# Side-chain preferences of a minibinder against a RelE/StbE family toxin

A surface that mixes hydrophobic side chains, charged residues and exposed backbone asks a binder to bury nonpolar atoms without stranding polar ones. The site studied here presented that problem across the strands and helices of a bacterial type II toxin-antitoxin system mRNA interferase toxin of the RelE/StbE family.

Target sequence: MVNYKVLIKNSAEKELRFLPGMDLKRVVKRLARLSINPRPVGSEKLSGQNHYRIRQGNWRIIYSVNEQRKEVAIFRIGHRREVYRND

Starting 89-residue minibinder: SPLEALAALVKRAGSVLEGADPSSEDAERLMRRLFGDFRRGVVSMFENADKYSPGELFEALRLLRKFERVYFRFRRKREEAKRRARAAQ

Predicted starting complex, target first:
């Protein structure tokens, strides 16, 4: 049963368009599960905000949860290696 | 097809936005049901993503944004109608 509205921000949609086809399908499946359980095993709460991070393969999904409105907003889909490269 | 069903729900929501009395509780209930049905359809497509092309998945996302715009406009109209009714009392 769907309990949360999944909102895909423009920035995340643009990033989804660059995923390889198999990664795209895996990532959207992961997003669908967030509508049922927005804090699955492996989710990490980011400091100071209602923002969370989960992984799907080499991809990280950055999202927020609004419990009053029952909304999950997807902000970023980023490659895991990009973070290590910038550091 | 799932995309045709999603597109039909967007059309129905648009008809409610354009044609219904926004202060009507029946219109509010219908709009909420249409939004729920729409969300379940998108989630179902995403859970079964292997059945669809990337283009089909992106079309579902585009329709989602369109529905959100219609829904938020309906909410605005409803808030305005409630304010006008309260002021007339």
């Amino acid at each position: 049963m769907v309990n949360y509205k999944v909102l895909i921000k423009n920035s995340a949609e643009k990033e989804l368009r660059f995923l390889p086809g198999m990664d795209l399908k895996r990532v959207v499946k992961r997003l669908a599960r967030l509508s049922i359980n927005p804090r699955p095993v492996g989710s990490e709460k980011l400091s100071g905000q209602n923002h969370y991070r989960i992984r799907q393969g080499n991809w990280r999904i950055i999202y927020s949860v609004n419990e009053q409105r029952k909304e999950v907003a997807i902000f970023r889909i980023g490659h895991r290696r990009e973070v290590y490269r910038n550091d | 097809s799932p995309l045709e069903a999603l597109a039909a729900l967007v059309k129905r929501a648009g008809s409610v936005l354009e044609g219904a009395d926004p202060s009507s509780e029946d219109a509010e209930r219908l709009m909420r049901r249409l939004f729920g049905d729409f969300r379940r359809g998108v989630v179902s497509m995403f859970e079964n993503a292997d059945k669809y092309s990337p283009g089909e998945l992106f079309e579902a996302l585009r329709l989602l944004r369109k529905f959100e715009r219609v829904y938020f406009r309906f909410r605005r109209k409803r808030e305005e109608a409630k304010r006008r009714a309260r002021a007339a009392q």

The binder met the toxin mainly through its second and third helices. Each round mutated the best design so far, called the reference, and was compared with it. All structures and binding outcomes were computational estimates, and none was measured. Target residues are identified as such, and all others belong to the binder.

## Contacts with the target's strands and helical face

Round 1 put arginine in place of Phe35 in helix 2 and glutamine in place of Arg62 in helix 3. Neither original residue had a persistent target contact. The double mutant was predicted to bind more avidly and became the reference. Arg35 formed a salt bridge with target Glu71 and lay against target Lys5 despite their like charges, while Gln62 only grazed target Arg17. The salt bridge was a plausible cause, although this round could not separate the mutations.

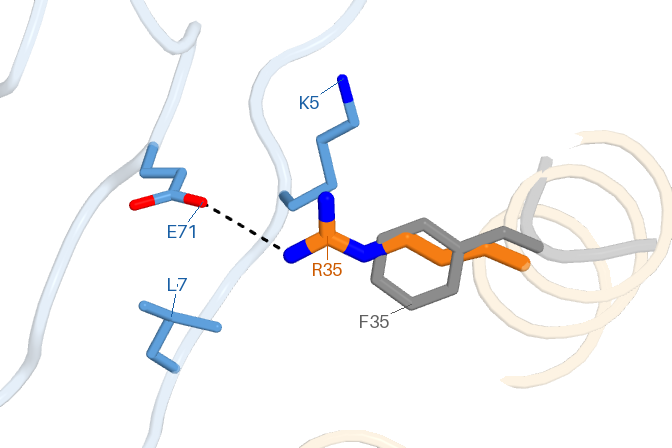
Arginine in place of Phe35 near target Lys5, Leu7 and Glu71, with the old side chain gray, the new one orange and target residues blue. Here and below, any dashes link polar atoms that lie close in one sampled model; only those that persist from model to model count as bonds in the text.

Round 2 placed tryptophan in place of Phe46, a helix 2 residue resting on target Val28. This was a likely setback and was discarded. Tryptophan reached target Val6, Val28, Leu31 and Ala32, so the larger ring may have fitted poorly despite touching more of the hydrophobic patch.

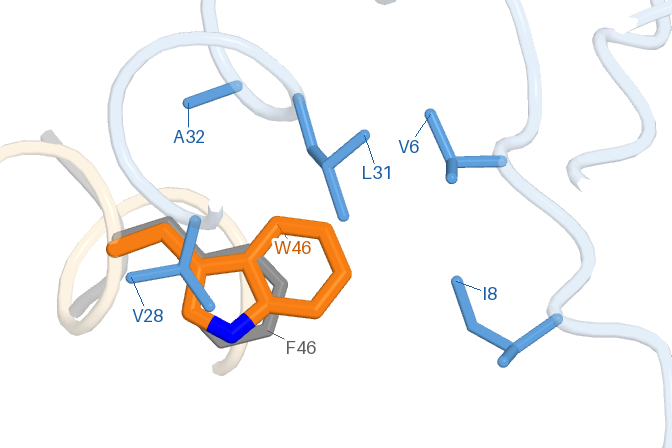
Tryptophan in place of Phe46, with target Val6, Val28, Leu31 and Ala32.

Round 3 combined lysine in place of Arg35, the partner of target Lys5 and Glu71, with phenylalanine in place of Leu61, which met target Ile8 and Leu16 from helix 3. The binder ended up far weaker in the prediction and could not be placed reliably on the toxin. Crowding by the ring or a poorer salt bridge could have been responsible.

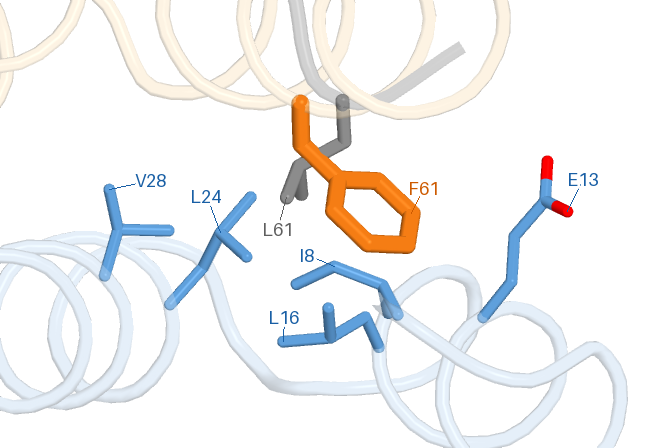
Phenylalanine in place of Leu61, with target Ile8, Glu13 and Leu16.

Round 4 introduced glutamate in place of Pro54, which touched target Gly21 and Lys25 from helix 3. The mutant was expected to bind less avidly than the reference. Glu54 hydrogen-bonded to the backbone of target Gly21 and met target Leu24, but Arg65 lost its hold on target Ile8 and Leu57 left target Val28. A shift in seating may have outweighed the local gain.

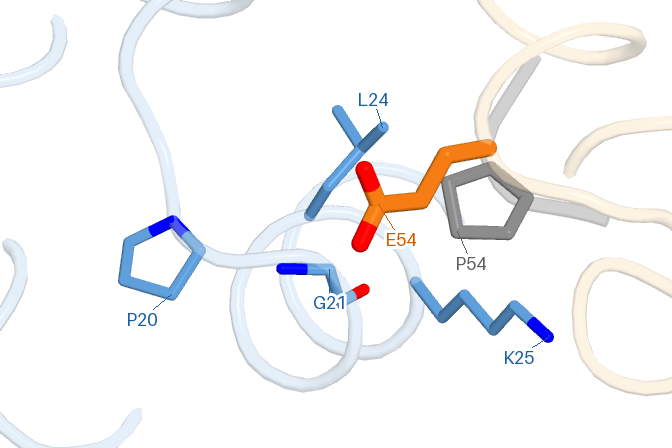
Glutamate in place of Pro54, with target Gly21, Leu24 and Lys25.

Round 5 tested methionine in place of Phe46, the ring over target Val28. The computed result was a setback. Methionine touched target Val28, Leu31 and Ala32, but Leu57 parted from target Val28, and Leu61 from target Ile8 and Leu16. The rigid phenyl ring may have supported the surrounding packing better than a flexible chain.

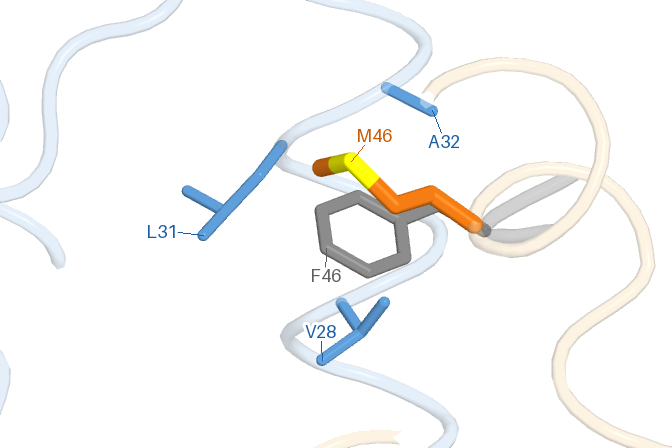
Methionine in place of Phe46, with target Val28, Leu31 and Ala32.

Round 6 put tyrosine in place of Arg35 and glycine in place of Asp50, helix 2 residues salt-bridged to target Glu71 and Lys29, respectively. The result was a far weaker predicted binder with no dependable bound arrangement. Losing both ion pairs, perhaps compounded by glycine loosening the helix, was a reasonable explanation.

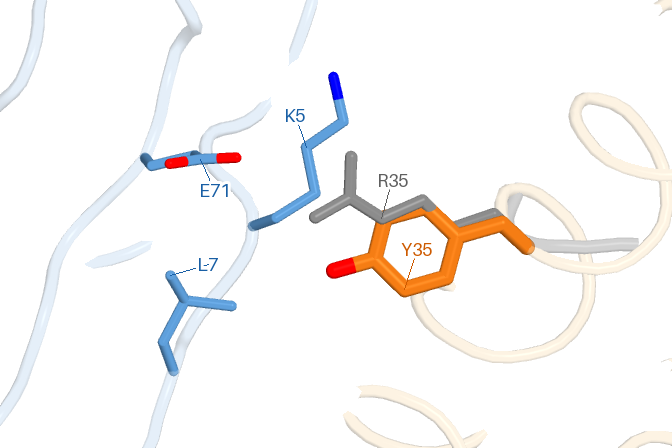
Tyrosine in place of Arg35, overlaid on the reference pose, with target Lys5, Leu7 and Glu71.

## The strand edge and neighboring loops

Round 7 used tyrosine in place of Leu64, which lightly brushed target Val6 and Ile8 from helix 3. This was predicted to be a large setback. Tyr64 lay against target Val6 and hydrogen-bonded to its backbone, while Glu68 lost contact with target Leu7. The ring may have been too bulky, although these modest changes did not explain the size of the decline.

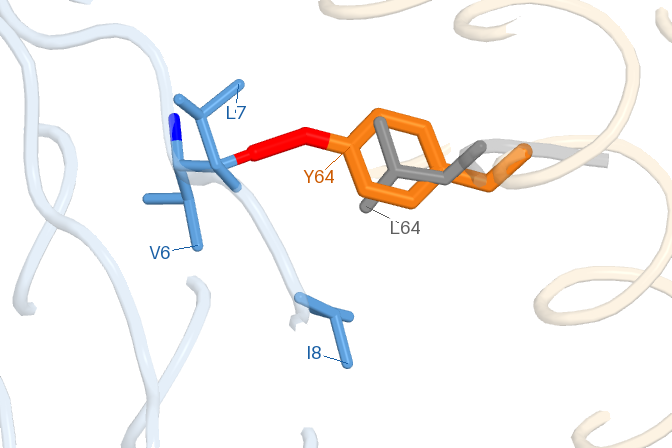
Tyrosine in place of Leu64, with target Val6, Leu7 and Ile8.

Round 8 put lysine in place of Arg75, a helix 3 residue near the like charge of target Arg69. The mutant was expected to bind about as well as the reference, which was retained. Lys75 made no lasting contact, suggesting that the repulsion had mattered little.

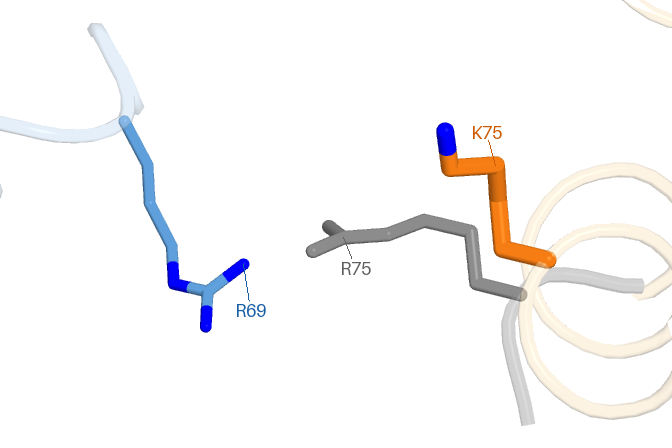
Lysine in place of Arg75, with target Arg69.

Round 9 introduced asparagine in place of Arg39, which leaned on target Lys5 from helix 2. The binder ended up stronger in the prediction and became the reference. Asn39 kept that contact and hydrogen-bonded to the backbone of target Val6. Val43 regained target Ala32, and the charge of Arg35 no longer sat close to that of target Lys5. A short, neutral amide probably suited the exposed backbone beside this lysine.

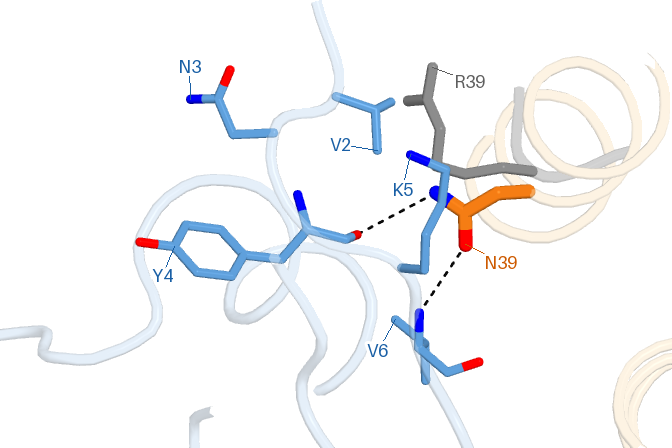
Asparagine in place of Arg39, with target Tyr4, Lys5 and Val6.

## The target's helical face

Round 10 paired aspartate in place of Val43, which touched target Ala32, with asparagine in place of Ala49, which sat against target Lys25 and Lys29. This helix 2 mutant was predicted to bind far less avidly, and its position on the toxin was uncertain. Burying a carboxylate or crowding the lysines could each have been costly.

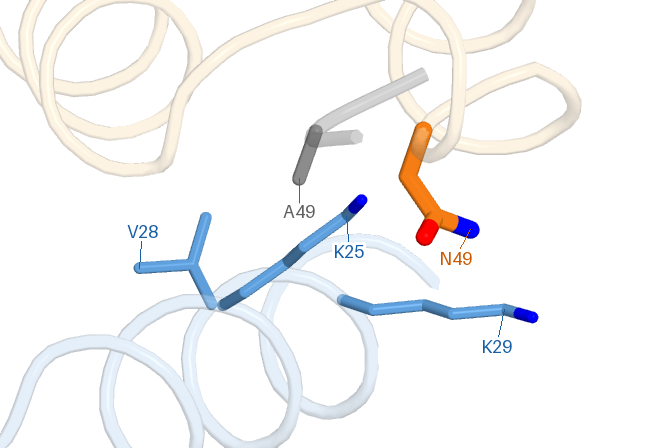
Asparagine in place of Ala49, with target Lys25, Val28 and Lys29.

Round 11 put glutamine in place of Phe46, over target Val28, and glutamate in place of Phe58, which lay along target Arg17 from helix 3. The pair was likely a severe setback, and no reliable complex emerged. Exchanging both aromatic rings for polar groups presumably removed hydrophobic packing, though their separate contributions remained unknown.

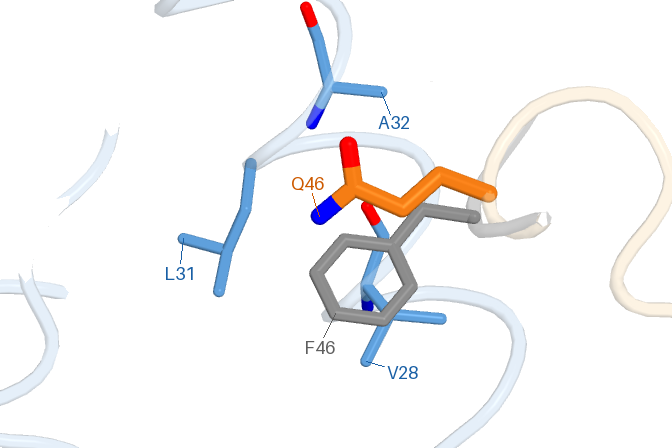
Glutamine in place of Phe46, overlaid on the reference pose, with target Val28, Leu31 and Ala32.

Round 12 tested tyrosine in place of Pro54, which then touched only target Gly21. Modelled binding ended up much like that of the reference, so proline stayed. Tyr54 covered target Gly21 and Leu24. Elsewhere, Glu68 bonded to the backbone of target Ile8 and Phe72 reached target Leu7, while Leu61 left target Ile8. The position apparently had room for a ring but gained little from one.

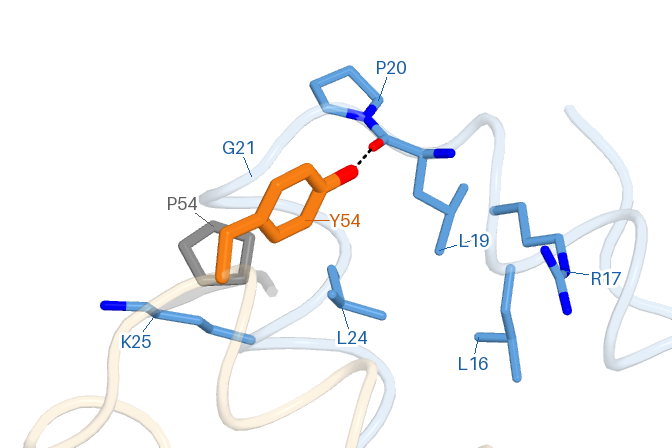
Tyrosine in place of Pro54, with target Gly21, Leu24 and Lys25.

## Backbone near the target's amino terminus

Round 13 put lysine in place of Asn39, which contacted target Lys5 and the backbone of target Val6. The mutant was predicted to bind less avidly. Lys39 bonded instead to the backbone of target Val2, and both its charge and that of Arg35 lay near target Lys5. Together with round 9, this suggested that positive charge was unfavorable at position 39.

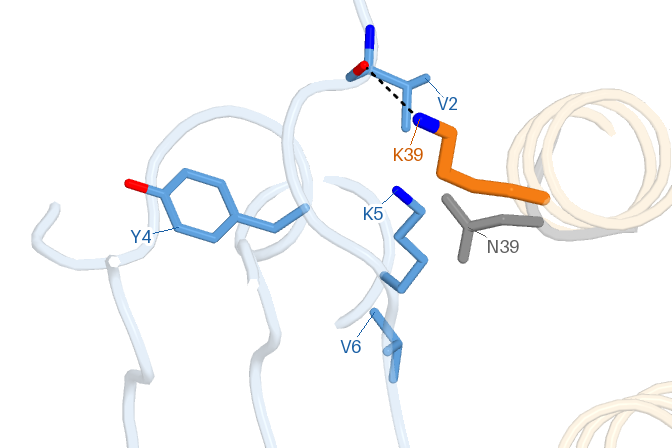
Lysine in place of Asn39, with target Val2, Lys5 and Val6.

Round 14 introduced glutamine in place of Glu68, a helix 3 residue resting on target Leu7. This was a likely improvement and was carried forward. Gln68 kept the contact and hydrogen-bonded to the backbone of target Ile8, while Phe72 gained target Leu7 and Leu61 lost target Ile8. Similar contacts had brought no benefit in round 12, so removing a charge beside a hydrophobic residue may have mattered more.

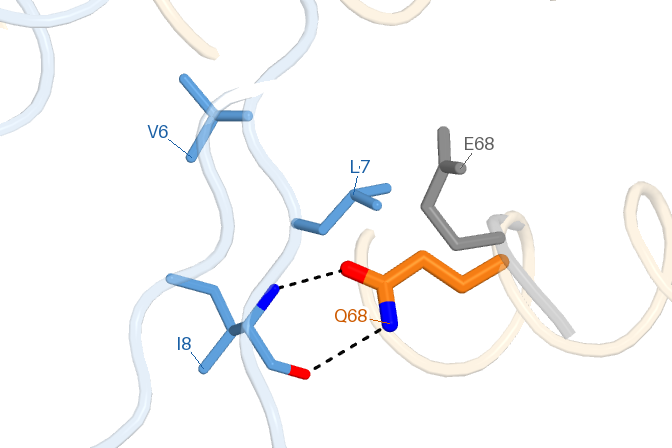
Glutamine in place of Glu68, with target Val6, Leu7 and Ile8.

## The charged rim of the helical face

Round 15 used aspartate in place of Pro54, still against target Gly21. The binder ended up with about the same predicted affinity, and the reference stood. Asp54 touched target Leu24 instead. Neither negative charge nor loss of proline alone therefore seemed to explain round 4, although the reference had since changed.

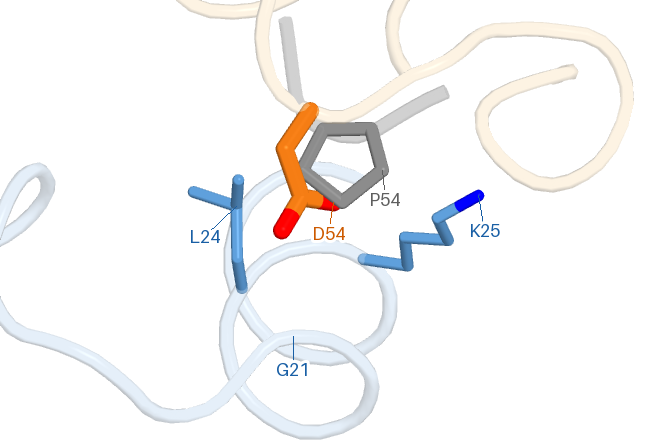
Aspartate in place of Pro54, with target Gly21, Leu24 and Lys25.

Round 16 combined glutamate in place of Ala49, beside target Lys25 and Lys29, with isoleucine in place of Leu57, a helix 3 residue on target Leu24 and Lys25. The mutant was expected to bind much as the reference did and was not kept. Glu49 formed a salt bridge and a backbone hydrogen bond with target Lys25, and Ile57 met target Leu24 and Val28. Asp50 lost its bridge to target Lys29, so one ion pair may simply have replaced another.

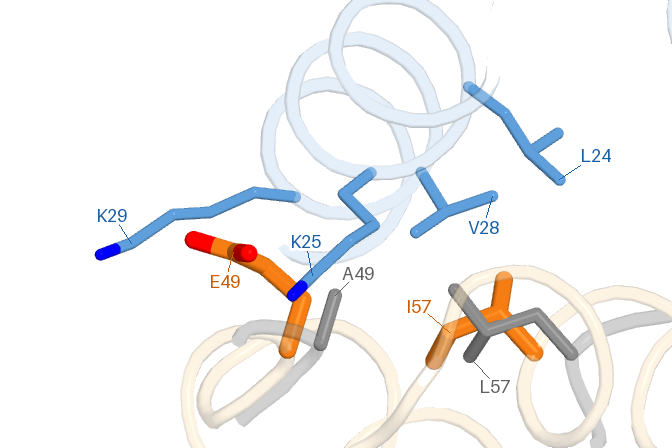
Glutamate in place of Ala49 and isoleucine in place of Leu57, with target Leu24, Lys25, Val28 and Lys29.

Round 17 restored arginine in place of Gln62, which skimmed target Glu13 and Arg17. This was likely a wash, and glutamine remained. Arg62 made the same marginal contacts, while Pro54 lost target Gly21 and Leu57 lost target Lys25. The indifference of this position pointed to Arg35 as the probable source of the gain in round 1.

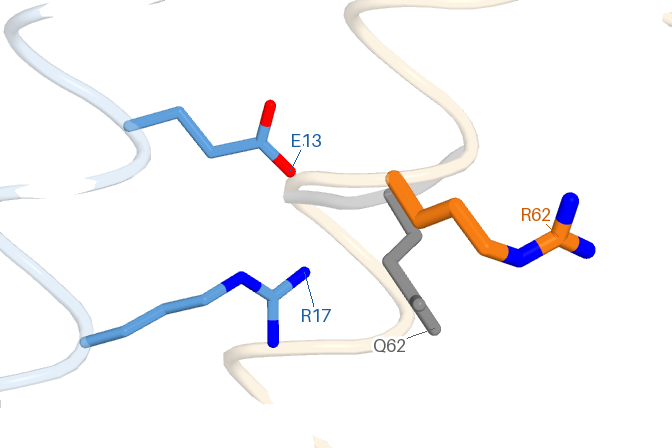
Arginine in place of Gln62, with target Glu13 and Arg17.

## The whole interface

The best design came from round 14 and carried Arg35, Asn39, Gln62 and Gln68. It was predicted to bind far better than the start, with a confidently modelled interface.

Final sequence: SPLEALAALVKRAGSVLEGADPSSEDAERLMRRLRGDFNRGVVSMFENADKYSPGELFEALQLLRKFQRVYFRFRRKREEAKRRARAAQ

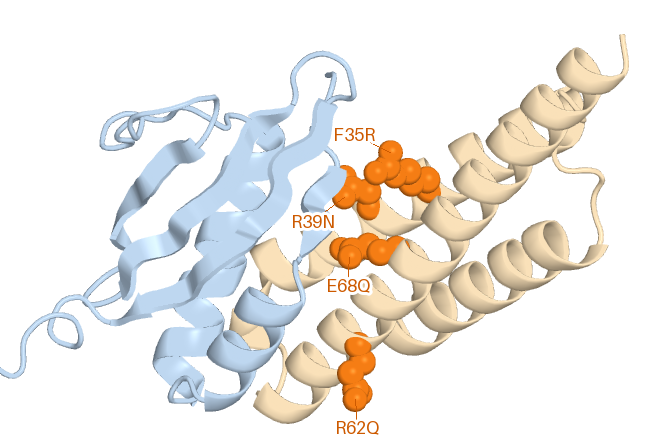
The final complex, with the target pale blue, the binder pale orange and side chains that differ from the start as orange spheres.

Along the target's strands, the predictions favored arginine at binder position 35, within reach of target Glu71, and neutral amides at positions 39 and 68. In the final model, Asn39 bonded to the backbone of target Tyr4 and Val6, while Gln68 and Arg65 bonded to that of target Ile8.

On the helical face, they favored phenylalanine at position 46 over both tryptophan and methionine. Val43, Ala49, Leu57, Phe58 and Leu61 supplied the surrounding nonpolar packing, and Asp50 paired with target Lys29, although none of these was varied alone. Positions 62 and 75 tolerated the substitutions tried, and position 54 accepted tyrosine or aspartate but fared worse with glutamate.

The predictions argued against positive charge at position 39 and tyrosine at position 64. Less directly, the paired mutations warned against making the hydrophobic contacts polar, enlarging Leu61 or removing both salt bridges. Overall, they favored side chains matched in shape and charge to their surroundings over those that merely touched more of the target.